Target, a YdhG-like domain-containing protein from Actinokineospora: MIVAQEYADRHTPAEAAAVLALHEAVTAAGPDLEVAVKYGLLMYTVDGGWKHWVAGINITRKGACLRFLWGVLLDDPLGVLRAGTSTLMTWDIPIGTEIDAAQVGAYVREAIAKRDHFKANSDDIAAVAKAVNAAKQRLR

Starting design, a 64-residue minibinder: MRELLIKLRDKARSVGSGIDEFAKKVYEFFKKNKEKYGYEFENPEEARFFLNILKSFTDDDIVD

This is the structural model for those sequences.
């Protein structure tokens, strides 16, 4: 997809390879996903619903970041999702790590499957996530 | 730009139910300062959407 290539080209060659590998895995798992660059992220959604985006990719000091707006709802069998302040969780993938498309695809498909549940319950889910994360900050 | 984004994130986290009013201020700020920062939002709702994403970022997530 031309949007993903243009986004990737803003980065070093190794970072671009990671972006494109993640993009390939995401789109293979969700062929109906729409992609756009928003706020520095390569973002994915369905039905033009950018308020409830499914996944996002960007590059940080930790490497490639695959982000899920409702990451707290995902089973996370690999234990790779890092919490933020609310519902968003991030899978950090150091540059140079081989991307396992099947594992990425499983997370993406679960995120798509749980989108309607998140949309219907987002305020309650966010309130619980914020409380849990705040409690973790106090214990640290 | 990074320092600005960190300040915006921290303020967005602190305002609670005031996020809509803060989003309007952020929208106007970038509109006035487009020459300095090279960016503006289409409307306050886009600024609010941006702030909701930004609130979820750690310091290490913010680059540029």
């Amino acid at each position: 997809m031309i949007v993903a290539q243009e986004y990737a080209d803003r980065h070093t060659p190794a970072e671009a390879a990671a972006v494109l590998a993640l993009h390939e895995a995401v789109t293979a798992a969700g062929p109906d996903l729409e992609v756009a660059v928003k706020y520095g992220l390569l973002m994915y959604t369905v039905d033009g619903g950018w308020k409830h985006w499914v996944a996002g990719i960007n590059i940080t000091r930790k490497g490639a970041c695959l982000r899920f707006l409702w990451g707290v709802l995902l089973d996370d069998p690999l234990g790779v999702l890092r919490a933020g302040t609310s519902t968003l969780m991030t899978w950090d993938i150091p540059i140079g790590t081989e991307i396992d498309a099947a594992q990425v695809g499983a997370y993406v498909r679960e995120a798509i499957a749980k989108r309607d549940h998140f949309k219907a319950n987002s305020d309650d889910i966010a309130a619980v996530a914020k409380a849990v994360n705040a409690a973790k900050q106090r214990l640290r | 730009m990074r320092e600005l984004l960190i300040k915006l994130r921290d303020k967005a986290r602190s305002v609670g139910s005031g996020i809509d009013e803060f989003a309007k201020k952020v929208y106007e700020f970038f509109k006035k300062n487009k020459e300095k920062y090279g960016y503006e939002f289409e409307n306050p709702e886009e600024a609010r959407f941006f702030l909701n994403i930004l609130k979820s970022f750690t310091d290490d997530d913010i680059v540029d």

The site spans several target strands and their neighbouring loops, and the binder meets it with helix 3 and the loop that follows. At one end, binder Phe41, Phe49, Phe50 and Ile53 gather around target Tyr39, which also hydrogen-bonds to binder Glu46. Further along, binder Lys55 and Ser56 face a target loop carrying Thr85 and Leu88. Binder Phe57, Asp60 and Asp61 then reach a basic patch that includes target Lys62, Arg67 and Arg82. All structures and outcomes here come from computation, and none has been measured experimentally.

The first candidate carries p.Lys55His and p.Phe57Tyr and is predicted to bind far more strongly than the starting design. His55 keeps the backbone hydrogen bond to target Thr85, adds a side-chain bond to it, and probably eases repulsion from target Lys130. Tyr57 still rests against target Arg67 but leaves Leu41. Nearby, binder Ser56 gains a hydrogen bond to target Thr85, and the backbone of binder Asp60 pairs with that of target Arg61. Neither replacement can be credited alone, and both enter the working design.

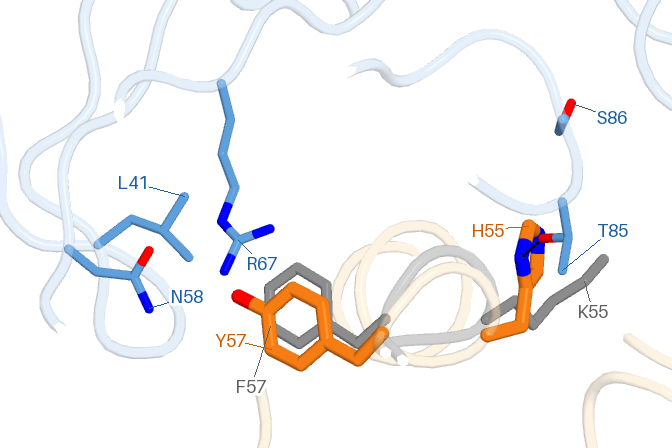
Replacements p.Lys55His and p.Phe57Tyr, with old side chains in gray, new ones in orange, and target Leu41, Asn58, Arg67 and Thr85 in blue. Throughout, dashed lines are the polar contacts of just the one model drawn; the description keeps to bonds found in a majority of the models.

The pair p.His55Tyr and p.Asp61His greatly weakens predicted affinity. In the working design, His55 hydrogen-bonds to target Thr85, and Asp61 forms salt bridges with target Arg67 and Arg82. The candidate cannot be placed reliably, but a mostly neutral histidine is presumably a poor substitute for a carboxylate beside arginines.

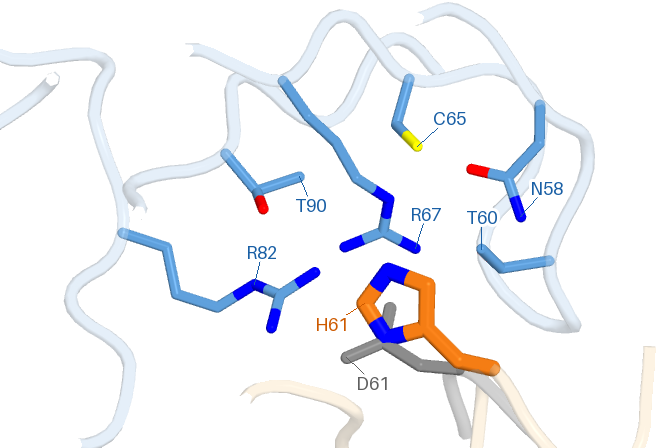
Replacement p.Asp61His, overlaid on the earlier pose, with target Arg67 and Arg82.

If p.Ser56Gln and p.Thr58Trp are applied, computed binding drops sharply. Ser56 offers a small hydroxyl to target Thr85, while Thr58 only grazes target Arg82. Both replacements add bulk, but with no trustworthy model of the complex, the contacts cannot show which matters.

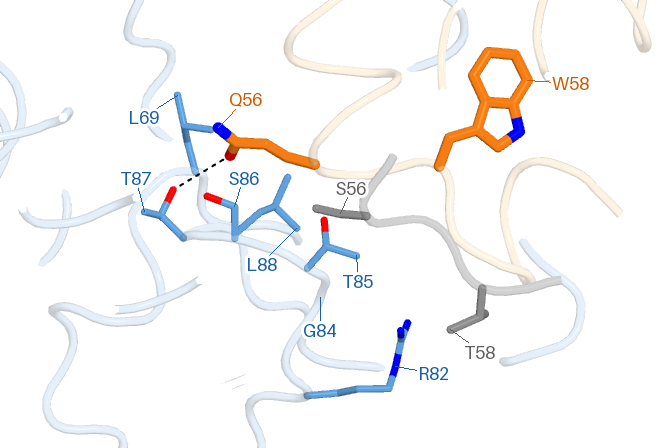
Replacements p.Ser56Gln and p.Thr58Trp near target Arg82, Thr85 and Leu88.

Following p.His55Lys and p.Ser56Asp, the binder is expected to hold the target far less tightly. Both original side chains hydrogen-bond to target Thr85, and lysine restores a charge that sits near target Lys130 in the starting design. Disturbing this polar arrangement is a plausible cause, though the new geometry is unresolved.

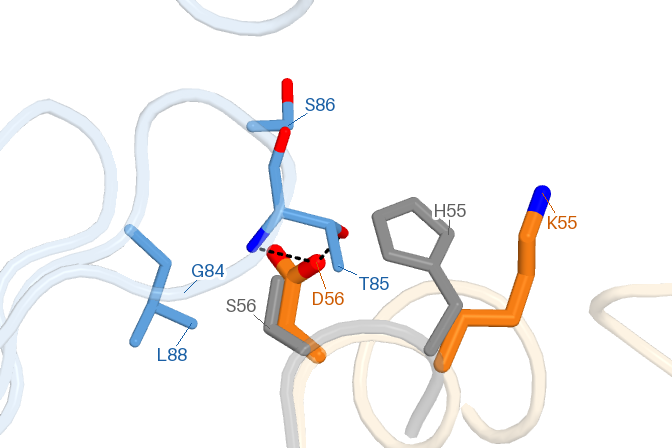
Replacements p.His55Lys and p.Ser56Asp beside target Thr85, Ser86 and Leu88.

With p.His55Tyr and p.Asp60Trp in place, modelled engagement is far worse than for the working design. Besides giving up the histidine that bonds to target Thr85, the candidate puts a large neutral ring where Asp60 lies against target Arg61 and Lys62. No dependable pose emerges, so a poorer charge match is only an inference.

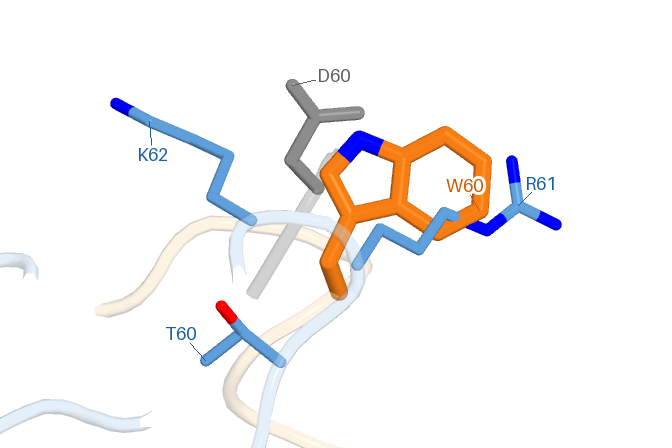
Replacement p.Asp60Trp, overlaid on the earlier pose, with target Thr60, Arg61 and Lys62.

A candidate with p.Glu46Ser and p.Asp60Trp is predicted to bind far more weakly, and its position on the target is uncertain. Serine may be too short to keep the hydrogen bond from Glu46 to target Tyr39, while tryptophan again removes an acid from the basic patch. Either end of the interface could be responsible.

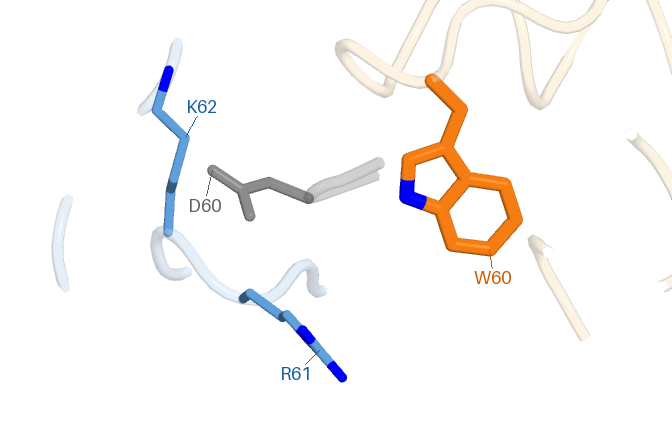
Replacement p.Asp60Trp, superimposed on the earlier pose, beside target Arg61 and Lys62.

Combining p.His55Glu and p.Tyr57Phe lowers predicted affinity by a wide margin. Glu55 retains only the backbone bond to target Thr85. Phe57 regains target Leu41 and stays on Arg67, but binder Ser56 loses its bond to target Thr85, and binder Asp60 parts from target Arg61. The interface largely returns to its starting pattern, suggesting that the recovered hydrophobic contact does not repay the lost polar ones.

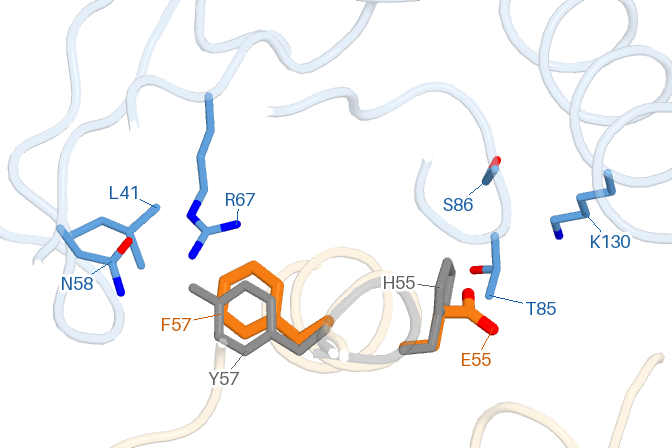
Replacements p.His55Glu and p.Tyr57Phe with target Leu41, Arg67, Thr85 and Lys130.

If p.His55Ala and p.Ser56Trp are introduced, binding is expected to fall steeply. Alanine cannot make the histidine's side-chain bond to target Thr85, and tryptophan may crowd the loop that serine bonds to. The model offers no credible arrangement against which to check this.

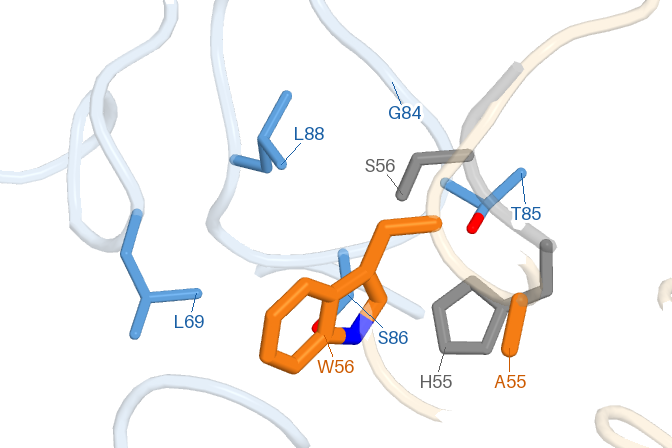
Replacements p.His55Ala and p.Ser56Trp near target Leu69, Thr85 and Leu88.

After p.Phe50Leu and p.Ile53Trp, the binder is modelled as binding far less tightly, with no well-defined pose. In the working design, Phe50 touches target Tyr39, and Ile53 nestles among target Tyr39, Leu41 and Trp53. An indole may be too large for a space that suits a compact, branched side chain.

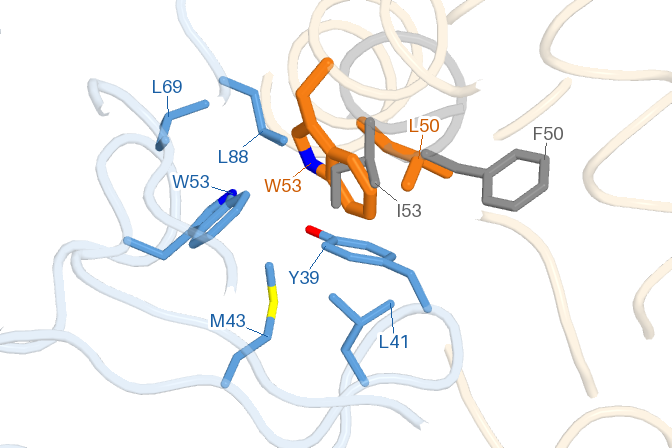
Replacements p.Phe50Leu and p.Ile53Trp among target Tyr39, Leu41, Met43 and Trp53.

With p.Arg13His and p.Thr58Asp, the target is predicted to be engaged less well. In helix 1, His13 settles against target Thr85, which arginine only brushes. Asp58 turns a marginal contact with target Arg82 into salt bridges with Lys62 and Arg82. These apparent gains do not explain the decline, and they show that added salt bridges need not make a better design.

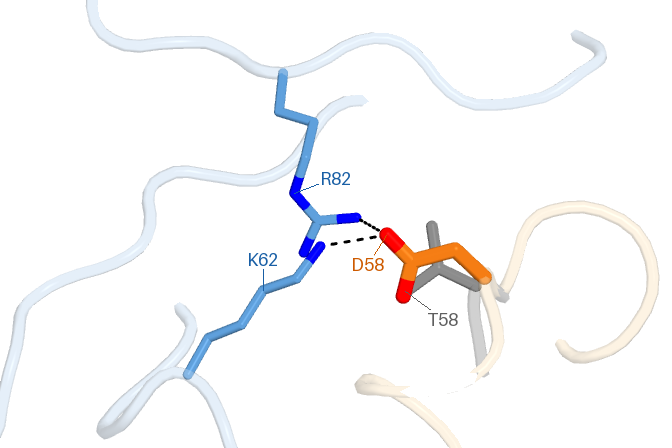
Replacement p.Thr58Asp with target Lys62 and Arg82.

The candidate bearing p.Glu40Asp and p.His55Lys is computed to bind far more weakly. Binder position 40 makes no consistent target contact with either acid. Lys55 scarcely reaches target Thr85, where histidine forms hydrogen bonds, and the bonds from binder Ser56 to target Thr85 and binder Glu46 to target Tyr39 also disappear. Position 55 is the likelier cause, although it is not changed alone.

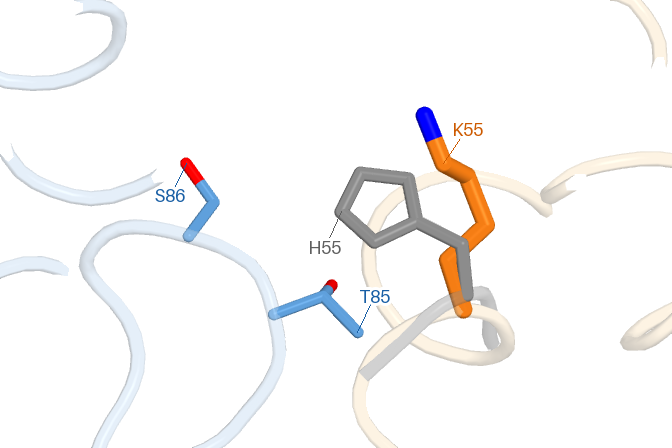
Replacement p.His55Lys beside target Thr85 and Ser86.

Together, p.Ile53Tyr and p.Ser56Leu severely weaken predicted affinity. Leucine has no hydroxyl to offer target Thr85, and tyrosine puts a ring where isoleucine fits against target Tyr39, Leu41 and Trp53. Crowding would agree with the earlier tryptophan at binder position 53, but this complex is too uncertain to confirm it.

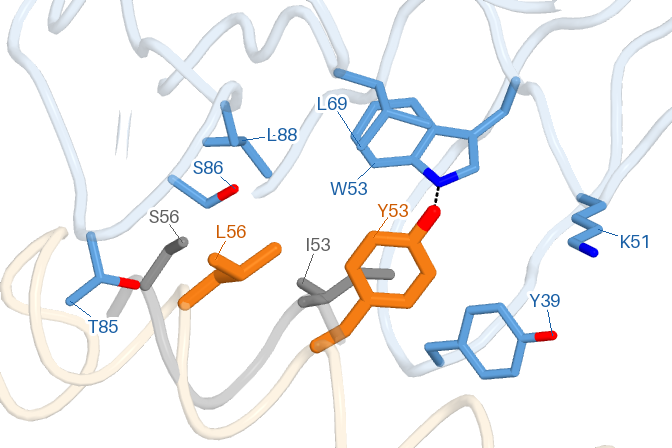
Replacements p.Ile53Tyr and p.Ser56Leu with target Tyr39, Trp53, Thr85 and Leu88.

If p.Glu46Phe and p.Asp61His are made, modelled binding goes far down and no reliable placement remains. Phenylalanine cannot reproduce the hydrogen bond to target Tyr39, and histidine lacks the negative charge that pairs with target Arg67 and Arg82. The candidate probably loses polar anchors at both ends of the site.

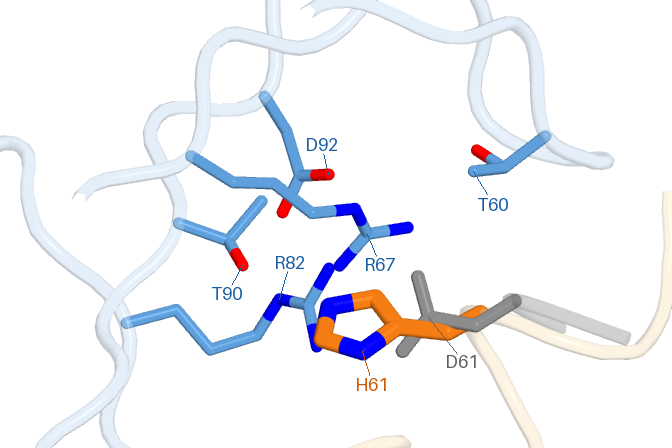
Replacement p.Asp61His, overlaid on the earlier pose, near target Arg67, Arg82 and Asp92.

Following p.Tyr57Trp and p.Asp60Gln, binding is expected to be much looser. Tyr57 lies on target Arg67, where a wider ring may fit badly, and glutamine removes the negative charge beside target Arg61 and Lys62. Both explanations are tentative because the candidate finds no convincing pose.

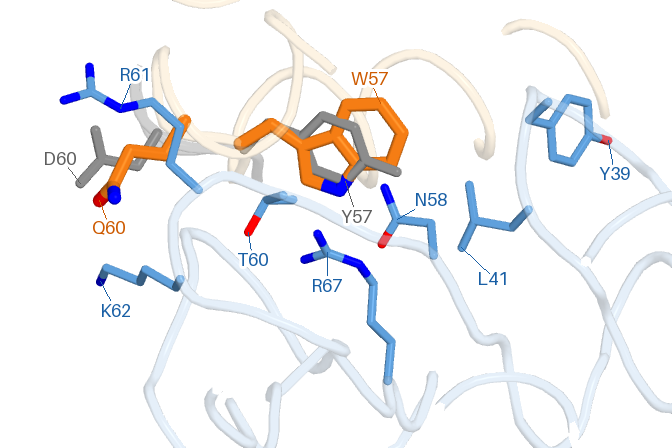
Replacements p.Tyr57Trp and p.Asp60Gln with target Asn58, Arg61, Lys62 and Arg67.

With p.Phe50Leu and p.Ser56Glu in place, predicted engagement is about as good as for the working design. Leu50 preserves the contact with target Tyr39. Glu56 keeps a bond to target Thr85 and adds hydrogen bonds to the backbone from Thr85 through Leu88, as suits a carboxylate facing a loop's amide groups. However, binder Asp60 loses its hold on target Arg61, which may cancel the gain. Neither replacement is kept, but the tolerance of leucine here points toward Trp53 as the binder's main difficulty in the earlier pairing with Leu50.

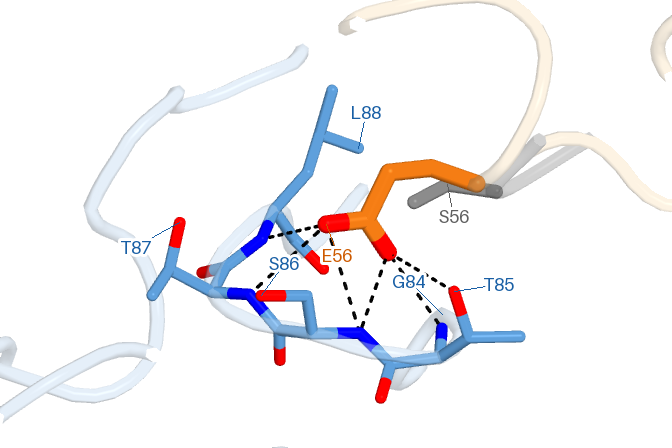
Replacement p.Ser56Glu beside target Gly84 through Leu88.

A candidate combining p.Ser56Gln and p.Ile62Met is predicted to bind more weakly. Gln56 trades serine's side-chain bond to target Thr85 for bonds to the target backbone at Thr85, Thr87 and Leu88. Binder position 62 stays peripheral, skimming target Thr60 instead of Arg61. Meanwhile, binder His55 loses its side-chain bond to target Thr85 and binder Asp60 leaves target Arg61, so a longer residue at 56 may gain contacts at its neighbours' expense.

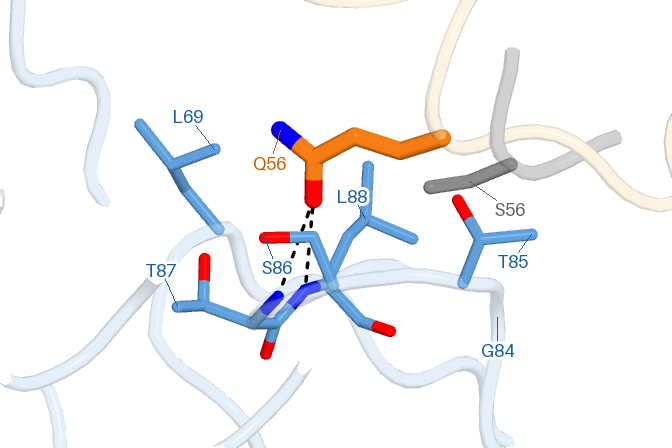
Replacement p.Ser56Gln with target Leu69 and Gly84 through Leu88.

The pair p.Glu46Asp and p.Phe49Ile greatly improves predicted affinity. The shorter Asp46 keeps the hydrogen bond to target Tyr39 and now also presses against that residue. Ile49 retains target Tyr39 and Lys51 and picks up Trp50. Elsewhere, binder Phe41 returns to target Tyr39, and binder Ile53 reaches target Met43. Smaller side chains may let helix 3 sit more snugly, though their separate contributions are unknown. Both join the working design.

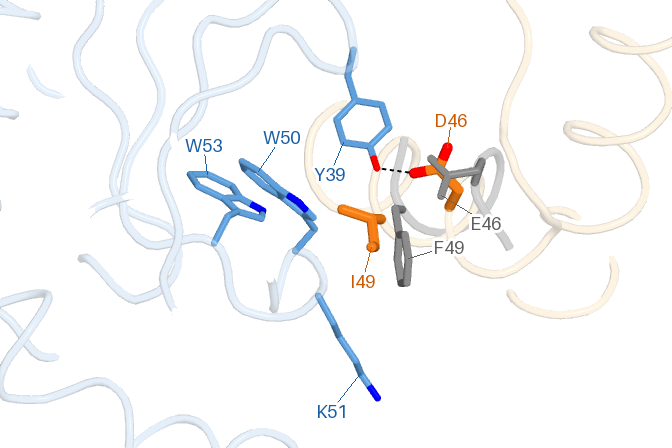
Replacements p.Glu46Asp and p.Phe49Ile with target Tyr39, Trp50, Lys51 and Trp53.

The best design overall carries p.Glu46Asp, p.Phe49Ile, p.Lys55His and p.Phe57Tyr. Its interface is modelled with confidence, and it is predicted to bind far better than the starting design.

Final sequence: MRELLIKLRDKARSVGSGIDEFAKKVYEFFKKNKEKYGYEFENPEDARIFLNILHSYTDDDIVD

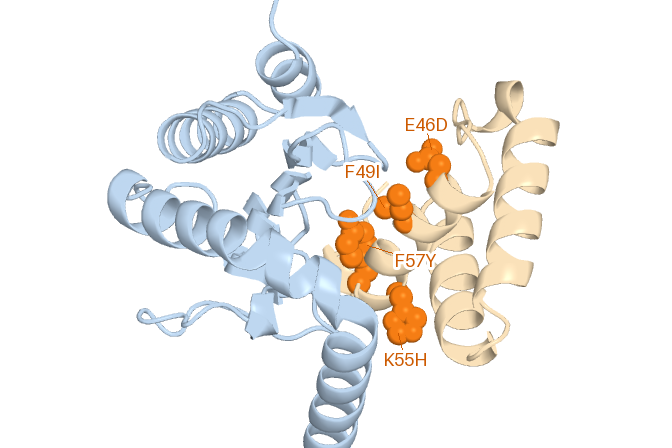
The whole final complex, with the target in pale blue, the binder in pale orange, and side chains that differ from the start as orange spheres.

The predictions favor a binder that holds three regions together. Around target Tyr39, they favor a short hydrogen-bonding acid at binder position 46 and compact, branched hydrophobic residues at 49 and 53. Binder Phe41 and Phe50 support this cluster, with leucine apparently tolerated at 50, and the binder's own Tyr39 bonds to the backbone of target Tyr39. At target Thr85, the preference is for histidine at binder position 55, bonding through both backbone and side chain, next to a small serine at 56. Glutamate at 56 appears acceptable, with no net gain in the pairing tried.

At the basic patch, the predictions favor binder Tyr57, which in the final model lies on target Arg67 and hydrogen-bonds to target Asn58. They also favor keeping binder Asp60 against target Arg61 and Lys62, and binder Asp61 paired with target Arg67 and Arg82.

Because replacements come in pairs, the cautions are inferences. The predictions argue against large aromatics at binder position 53, hydrophobic bulk at 56, replacing His55, and removing the acids at 60 and 61. They also give no reason to pursue new contacts in one region at the cost of established hydrogen bonds in another.